The target is a phosphoesterase from Eubacterium, possibly one domain of it: MKKVIIISDSHGNLDNVRKIVEKEKNYDMVIHLGDLIGQDDLLKEICKCEIKCVRGNCDLMSENPLFDVVEVEKNKIFITHGHCFGVNFGVEKLCYAAEEEGCKIAMYGHTHYPANSVYGGIIVVNPGSVSQPRQLNHKPTYGILTVDDSGKLDVRIQYV

The starting binder is a helical miniprotein of 86 residues: SKKERFRKLILKMLDADDDEQFEKYMDDFIDEAAKINDKLGKAMKKQAEKNSKQALRSNFKDDYRGIGDDELDDFVDDIIEALESQ

The predicted pose of the binder on its target:
């Protein structure tokens, strides 16, 4: 079984990431979906595992890619911050890009709203903001992806 | 207004003639950010100094070429929110 922590939009505050790693204890990878704002080295220190990062709109000084394809137990996952795919207005462009890359799962951030849905056969996930939530309850969130040995995938949104 | 100042700097960075001019406007952006949030301004500056200005300009153009007014407003609002929330 592989376990992946998905976080986004930390905006210069990784305090809740420390809480997440203490809570989850065993995980294989961390994905950060952008607006890390230069805390890449600190994120590595906190997580102590393989990290995949993409750049967000606030990451003007980052060389992280705009998007990436991450493979977890033969599942191809399209990851991006989403600011260049119009995610504030819908997920259509995001899902088209994911399909072009052969991905059945797309993960995005930017909106600071957690989401877990399906669009056009694509599983579409936003972990929300780990530090600056915009949904009504204002509770910080993150995502957990698990893939079992048979390749069966589960994605859920958690409160910090 | 700080929103208009950041908006202008983003547009100047987009319209920059070469890597040197881009870096100058990027430095101005970092200076404005540091006035609001010194911690984040320092993080931005450190990352800018580590990275290739040619690569940063290329990424910036890829991200923002042809950006519409609504998307630019969202971008600027997002930056200001991050700077002010610490």
């Amino acid at each position: 079984m592989k376990k992946v922590i998905i976080i986004s939009d930390s905006h210069g505050n990784l305090d809740n990431v420390r809480k997440i790693v203490e809570k989850e204890k065993n995980y294989d990878m961390v994905i950060h979906l952008g607006d890390l704002i230069g805390q890449d080295d600190l994120l590595k220190e906190i997580c102590k595992c393989e990290i995949k990062c993409v750049r967000g709109n606030c990451d003007l000084m980052s060389e992280n890619p705009l998007f990436d394809v991450v493979e977890v137990e033969k599942n191809k996952i399209f990851i991006t911050h989403g600011h260049c795919f119009g995610v504030n207005f819908g997920v259509e462009k995001l899902c088209y890009a994911a399909e072009e890359e052969g991905c059945k799962i797309a993960m995005y951030g930017h909106t600071h709203y957690p989401a877990n849905s399906v669009y056009g056969g694509i599983i579409v996930v936003n972990p929300g903001s780990v530090s600056q939530p915009r949904q009504l309850n204002h509770k910080p969130t993150y995502g957990i992806l698990t893939v079992d040995d048979s390749g069966k995938l589960d994605v859920r949104i958690q409160y910090v | 207004s700080k929103k208009e100042r950041f908006r202008k700097l983003i547009l100047k960075m987009l319209d920059a003639d070469d890597d040197e001019q881009f870096e100058k406007y990027m430095d101005d952006f970092i200076d404005e950010a540091a006035k609001i949030n010194d911690k984040l301004g320092k993080a931005m500056k450190k990352q800018a100094e580590k990275n290739s200005k040619q690569a940063l300009r290329s990424n910036f153009k890829d991200d923002y070429r042809g950006i519409g007014d609504d998307e630019l407003d969202d971008f600027v609002d997002d930056i200001i929110e991050a700077l002010e929330s610490q």

The site is mostly loops. At its center, the target's L60 and M61 meet the binder's M26, F29, I30, M44, L56 and F60. Around them lie the target's acidic D40, D41 and E63 and basic R55 and R134. All structures and outcomes here are computer predictions, not measurements. Each design is compared with the baseline, the best so far, which at first is the starting binder. Edits always name binder residues.

With S52->N, D78->Y and E81->W, would the binder hold the target more firmly?

No, far less firmly, by prediction. In the binder's fifth helix, D78 and E81 both form salt bridges with the target's R134. The aromatic replacements touch more of the target, and Y78 hydrogen-bonds to its D9, H11, D35 and H112, but both bridges vanish, which may be the greater cost. The binder's loop residue N52 keeps the backbone hydrogen bond to the target's E63.

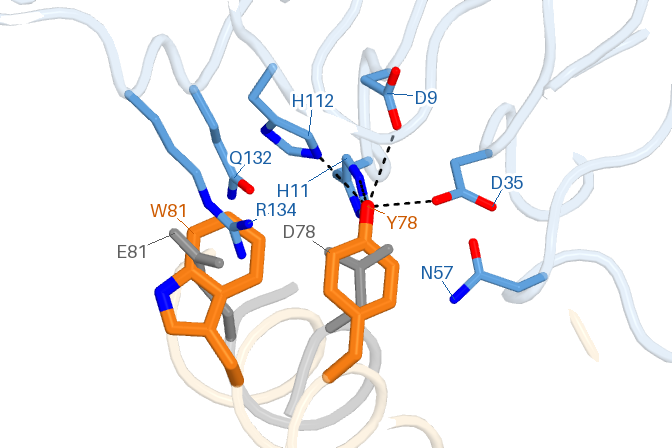
D78->Y and E81->W near the target's H11, H112 and R134, with old side chains gray, new ones orange and target residues blue. The close-ups each come from a single predicted structure, whose polar contacts are dashed; some don't hold up in repeat predictions, and the text doesn't count them.

Does the design with Q47->L, L56->Q and D63->L bind less well than the baseline?

Yes, it is predicted to bind much less well. In the binder's third helix, L47 cannot keep glutamine's hydrogen bond to the target's D40. In the fourth, polar Q56 gives up leucine's packing against the target's M61 and S62, and uncharged L63 loses the salt bridge to its R55. Any of these could contribute.

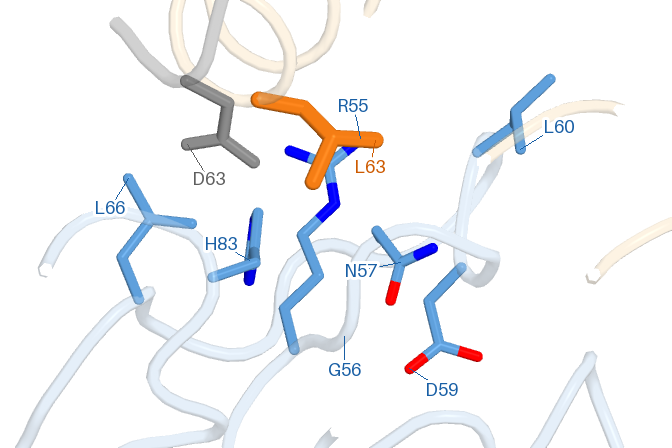
D63->L near the target's R55 and H83.

Does D62->Q disrupt the binder's association with the target?

No, the modelled association is about the same. D62, in the binder's fourth helix, has no lasting contact, while glutamine hydrogen-bonds to the target's R55 and rests against its L66. These additions bring no evident gain, and the baseline stays.

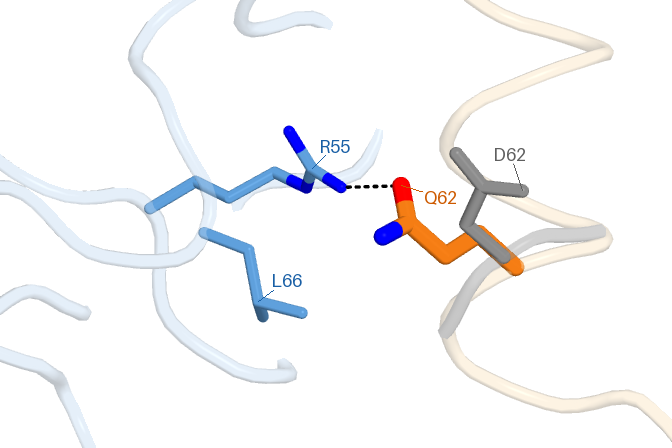
D62->Q with the target's R55 and L66.

Briefly, what do M26->F, M44->L and N51->Y do to binding?

They greatly impair it in the prediction, leaving no reliable placement for the binder. In the baseline, the binder's methionines, in its second and third helices, pack against the target's M61, and its loop residue N51 hydrogen-bonds to that residue's backbone. Stiffer or bulkier side chains may fit poorly here, but there are no trustworthy new contacts to check.

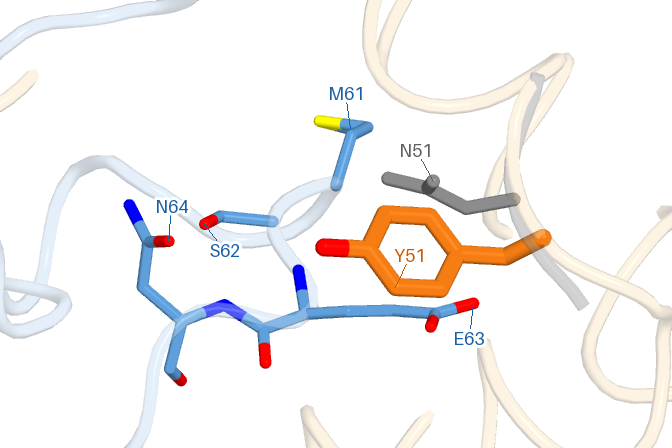
N51->Y, laid onto the earlier design's pose, near the target's M61, S62 and E63.

Which binds the target more tightly, the K50->R design or the baseline?

Neither; they look equivalent in the model. From the binder's third helix, lysine and arginine each form a salt bridge with the target's D41, so either positive side chain seems to serve.

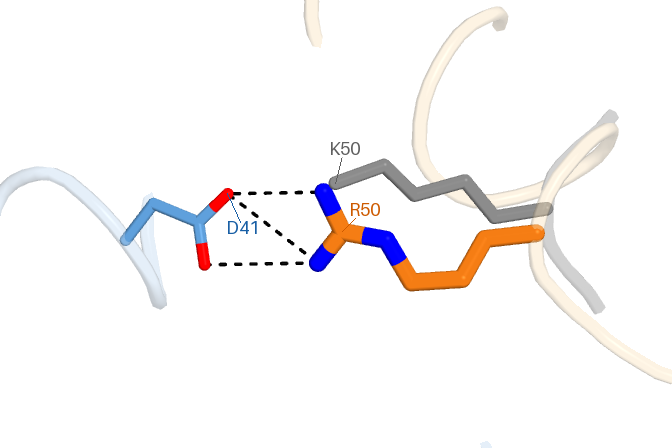
K50->R with the target's D41.

Would F75->E make the binder better?

Probably not; its predicted binding is worse. F75, in the binder's fifth helix, lies against the target's N57 and L60. Glutamate hydrogen-bonds to N57 but no longer touches L60. Putting a charge in this partly nonpolar spot probably costs more than the bond repays.

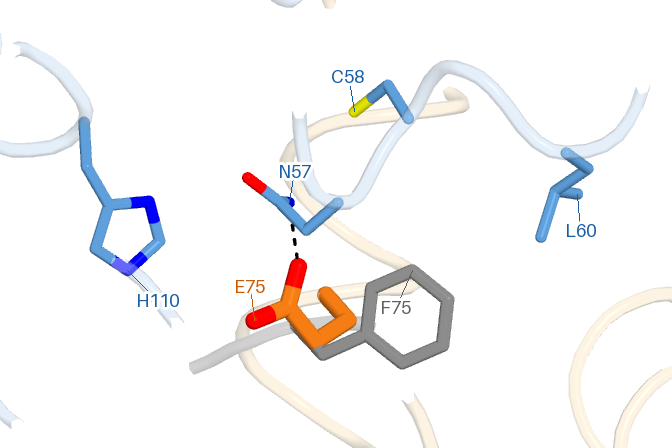
F75->E near the target's N57, C58 and L60.

With F29->M, M44->I and S52->V, would the binder grip the target more firmly?

No, the computed grip is far weaker, and the model cannot place the binder with confidence. In the baseline, the binder's F29, in its second helix, covers the target's L60 and M61, its M44 meets the target's I37 and M61, and its S52 backbone bonds to the target's E63. The replacements are all nonpolar, so shape may matter as well as oiliness.

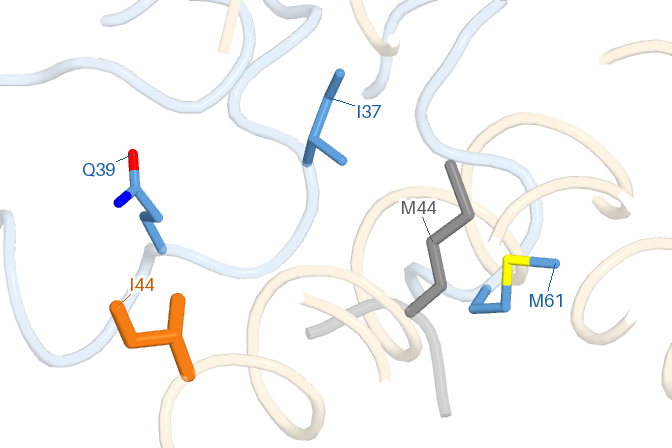
M44->I, laid onto the earlier design's pose, near the target's I37, Q39 and M61.

Does the design with I30->F, Q47->S and Y64->L bind less well than the baseline?

Yes, far less well by prediction, and its position on the target is uncertain. The binder's I30 and Q47 originally pack against the target's M61, and the edits enlarge one and shorten the other. In the binder's fourth helix, L64 lacks the hydroxyl with which tyrosine can bond to the backbone of the target's N57. Which change matters most is unresolved.

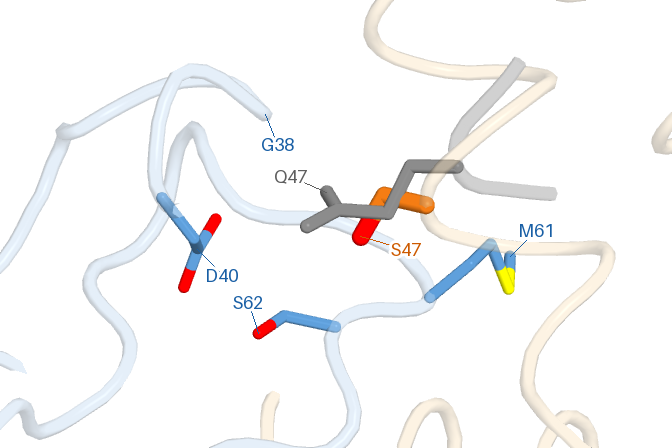
Q47->S near the target's G38, D40 and M61.

Do D78->S, A82->Q and Q86->N disrupt the association?

Yes, the predicted association is badly disrupted. The binder's short, neutral S78 loses both the salt bridge to the target's R134 and the hydrogen bond to its N57. Toward the binder's end, Q82 and N86 gain hydrogen bonds to the target's H11 and Q132, respectively. The lost charge pair is a plausible cause, though it is not tested alone.

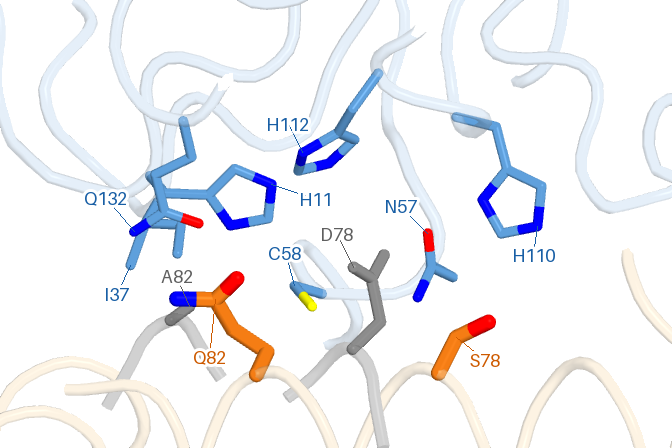
A82->Q and D78->S near the target's H11, N57 and C58.

In short, what does F75->L do to binding?

It improves predicted binding, and this design becomes the baseline. Leucine packs against the target's C58, whereas phenylalanine meets its N57 and L60. The binder's L40 and Y64 gain contacts with the target's Q39 and N57, respectively, although two hydrogen bonds disappear elsewhere. A smaller side chain that stays nonpolar, unlike glutamate, may let the surfaces settle together better.

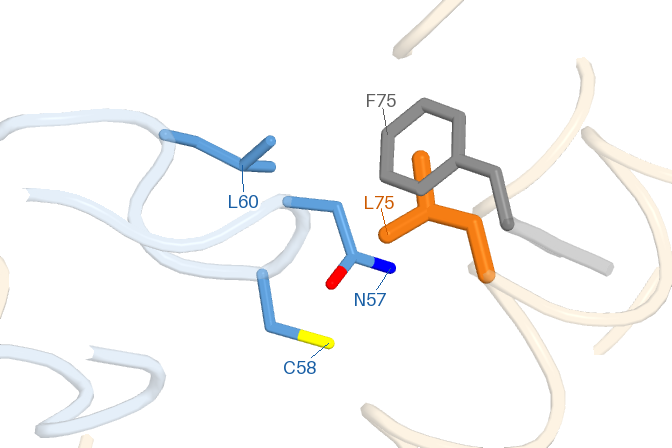
F75->L near the target's N57, C58 and L60.

Which binds more tightly, the N59->E design or the baseline?

The baseline does, according to the model. In the binder's fourth helix, glutamate gains a salt bridge with the target's R55 but loses asparagine's hydrogen bond to the backbone of the target's S62. The binder's S52 and L56 also lose contacts along that loop. Asparagine can donate a hydrogen bond and glutamate cannot, which may matter more here than charge.

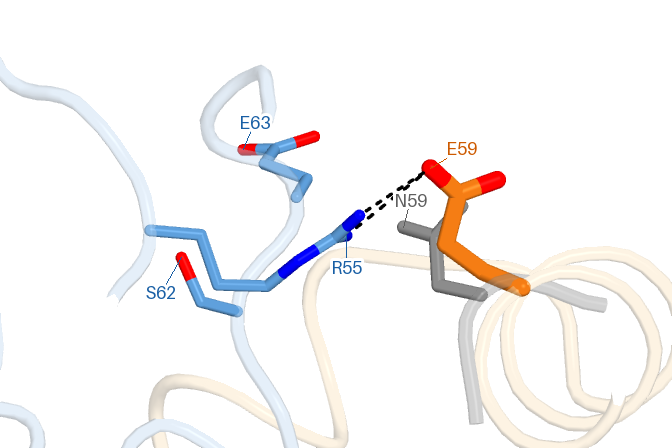
N59->E near the target's R55, S62 and E63.

Would A43->V, S52->G and I79->F make the binder better?

Probably not; predicted binding is worse. In the binder's third helix, V43 adds the target's Q39 to alanine's contact with G38, and in the fifth, F79 meets the target's C58 as isoleucine does. The binder's G52 loses the backbone bond to the target's E63, and its A55 loses contact there too. Flexible glycine may loosen this turn, though the other edits could share the blame.

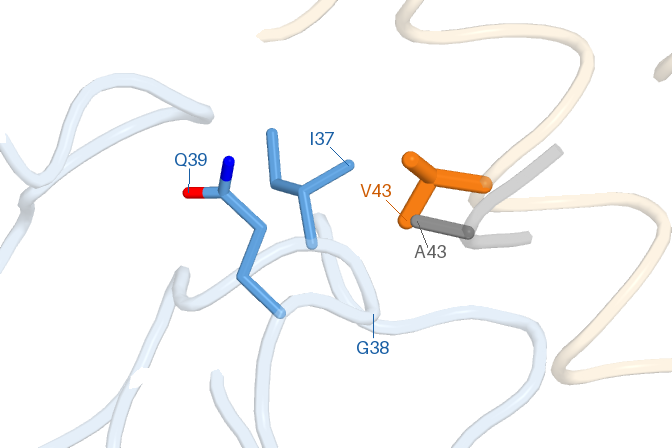
A43->V near the target's I37, G38 and Q39.

With L56->F, N59->L and A82->M, would the binder hold on more firmly?

No, it is expected to hold far less firmly. The binder's F56 extends leucine's contacts to span the target's L60 through E63, and its M82 reaches the target's I37 as well as H11. But the binder's L59, like glutamate before it, cannot bond to the backbone of the target's S62. That loss, or crowding by larger side chains, may outweigh the added packing.

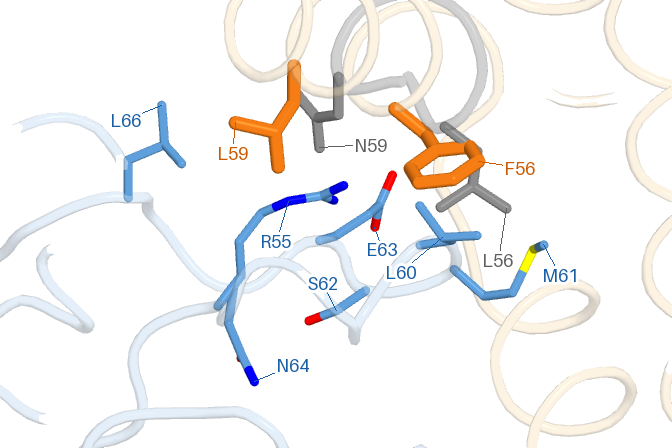
L56->F and N59->L near the target's R55 and L60 through E63.

Does K50->R, now alongside L75, leave the binder binding less well than the baseline?

No, about as well, by prediction. The salt bridge to the target's D41 again survives. A few contacts shift elsewhere with no clear net effect, and the baseline keeps lysine.

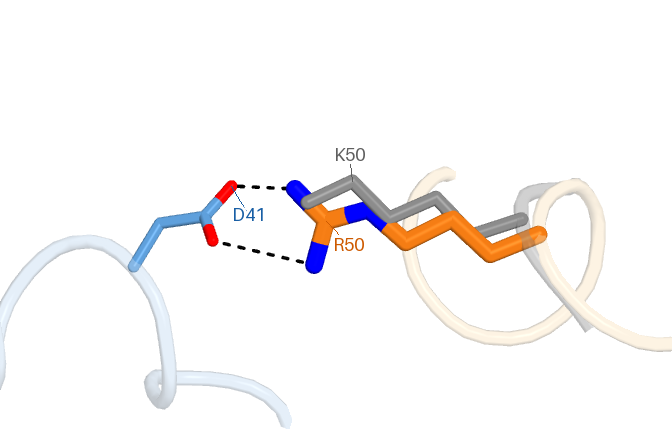
K50->R beside the target's D41.

Do Q47->I, D78->E and Q86->N disrupt the association?

No, they promote it in the model, and all three join L75 in the baseline. The binder's I47 trades glutamine's hydrogen bond to the target's D40 for packing against G38 and D40, while still touching M61. The binder's longer E78 keeps the salt bridge to the target's R134 and adds a hydrogen bond to N57 and packing on C58, despite nearing the like-charged D35. At the binder's tip, N86 hydrogen-bonds to the target's N13 and H11 backbone, where glutamine bonds to the G12 backbone. No single edit can take the credit.

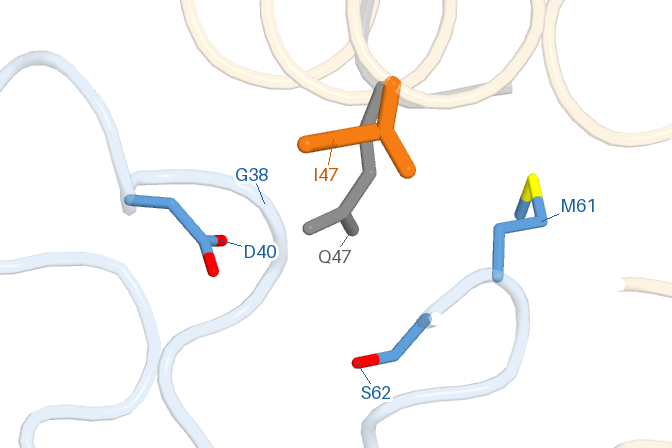
Q47->I near the target's G38, D40 and M61.

Briefly, how do I47->E, K50->R and D62->Q affect binding?

They have no clear predicted effect, so the baseline stands. The binder's E47 still packs against the target's M61 but brings a negative charge near its D40. The binder's R50 keeps the bridge to the target's D41, and its Q62 reaches the target's R55 and L66. The contacts do not explain why the like charges are tolerated.

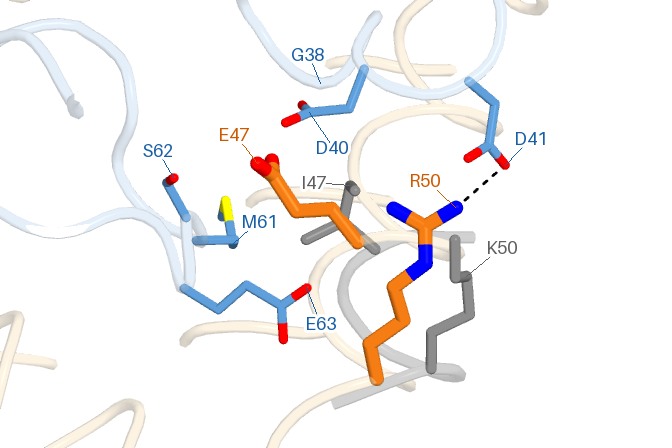
I47->E and K50->R near the target's D40, D41 and M61.

Which binds more tightly, the current baseline or the same design with D62->Q alone?

Neither; the predictions are about level. The binder's glutamine again bonds to the target's R55 and touches its L66, where aspartate makes no stable contact, and again the extra contacts bring no evident benefit.

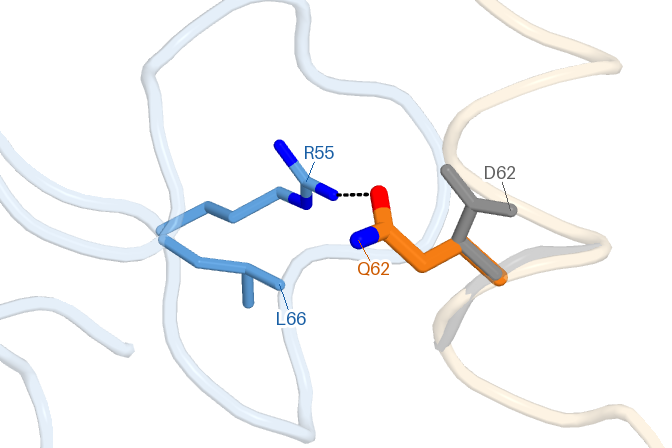
D62->Q beside the target's R55 and L66.

The best design overall carries Q47->I, F75->L, D78->E and Q86->N. It is predicted to bind far better than the starting binder, with a confidently modelled interface: SKKERFRKLILKMLDADDDEQFEKYMDDFIDEAAKINDKLGKAMKKIAEKNSKQALRSNFKDDYRGIGDDELDDLVDEIIEALESN

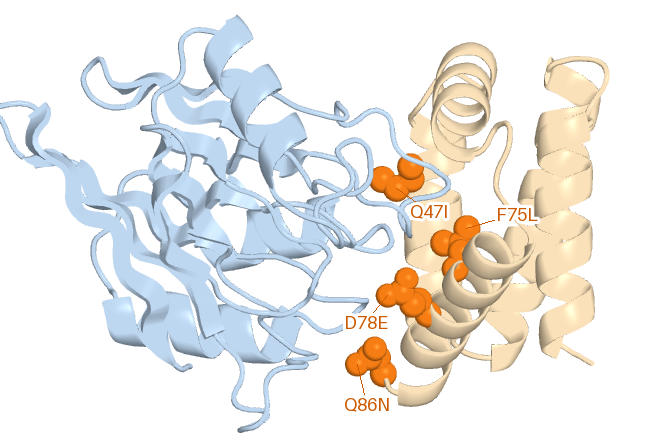
The whole final complex, with the target pale blue, the binder pale orange and side chains that differ from the start as orange spheres.

What, then, does this target want from a binder?

The predictions favor a fitted nonpolar surface around the target's L60 and M61, supplied chiefly by the binder's M26, F29, I30, M44, I47, L56, F60, L75 and I79. At binder position 75, leucine does better than phenylalanine, and glutamate does worse. Position 47 seems more tolerant, accepting isoleucine or glutamate in combination with other edits.

Around that core, they favor polar partners: an acid at binder position 78 for the target's R134, the binder's D63 for the target's R55, and lysine or arginine at 50 for the target's D41. The binder's N59, Y64 and N86 hydrogen-bond to the backbone of the target's loops, and its S52 backbone bonds to the target's E63. Aspartate and glutamine serve equally at binder position 62.

The predictions argue against charge at binder position 75, replacing N59 with a side chain that cannot donate a hydrogen bond, removing the acid at 78, and reshaping several residues around the target's M61 at once, though the last two lessons rest on combined edits. More contacts alone do not mean better predicted binding.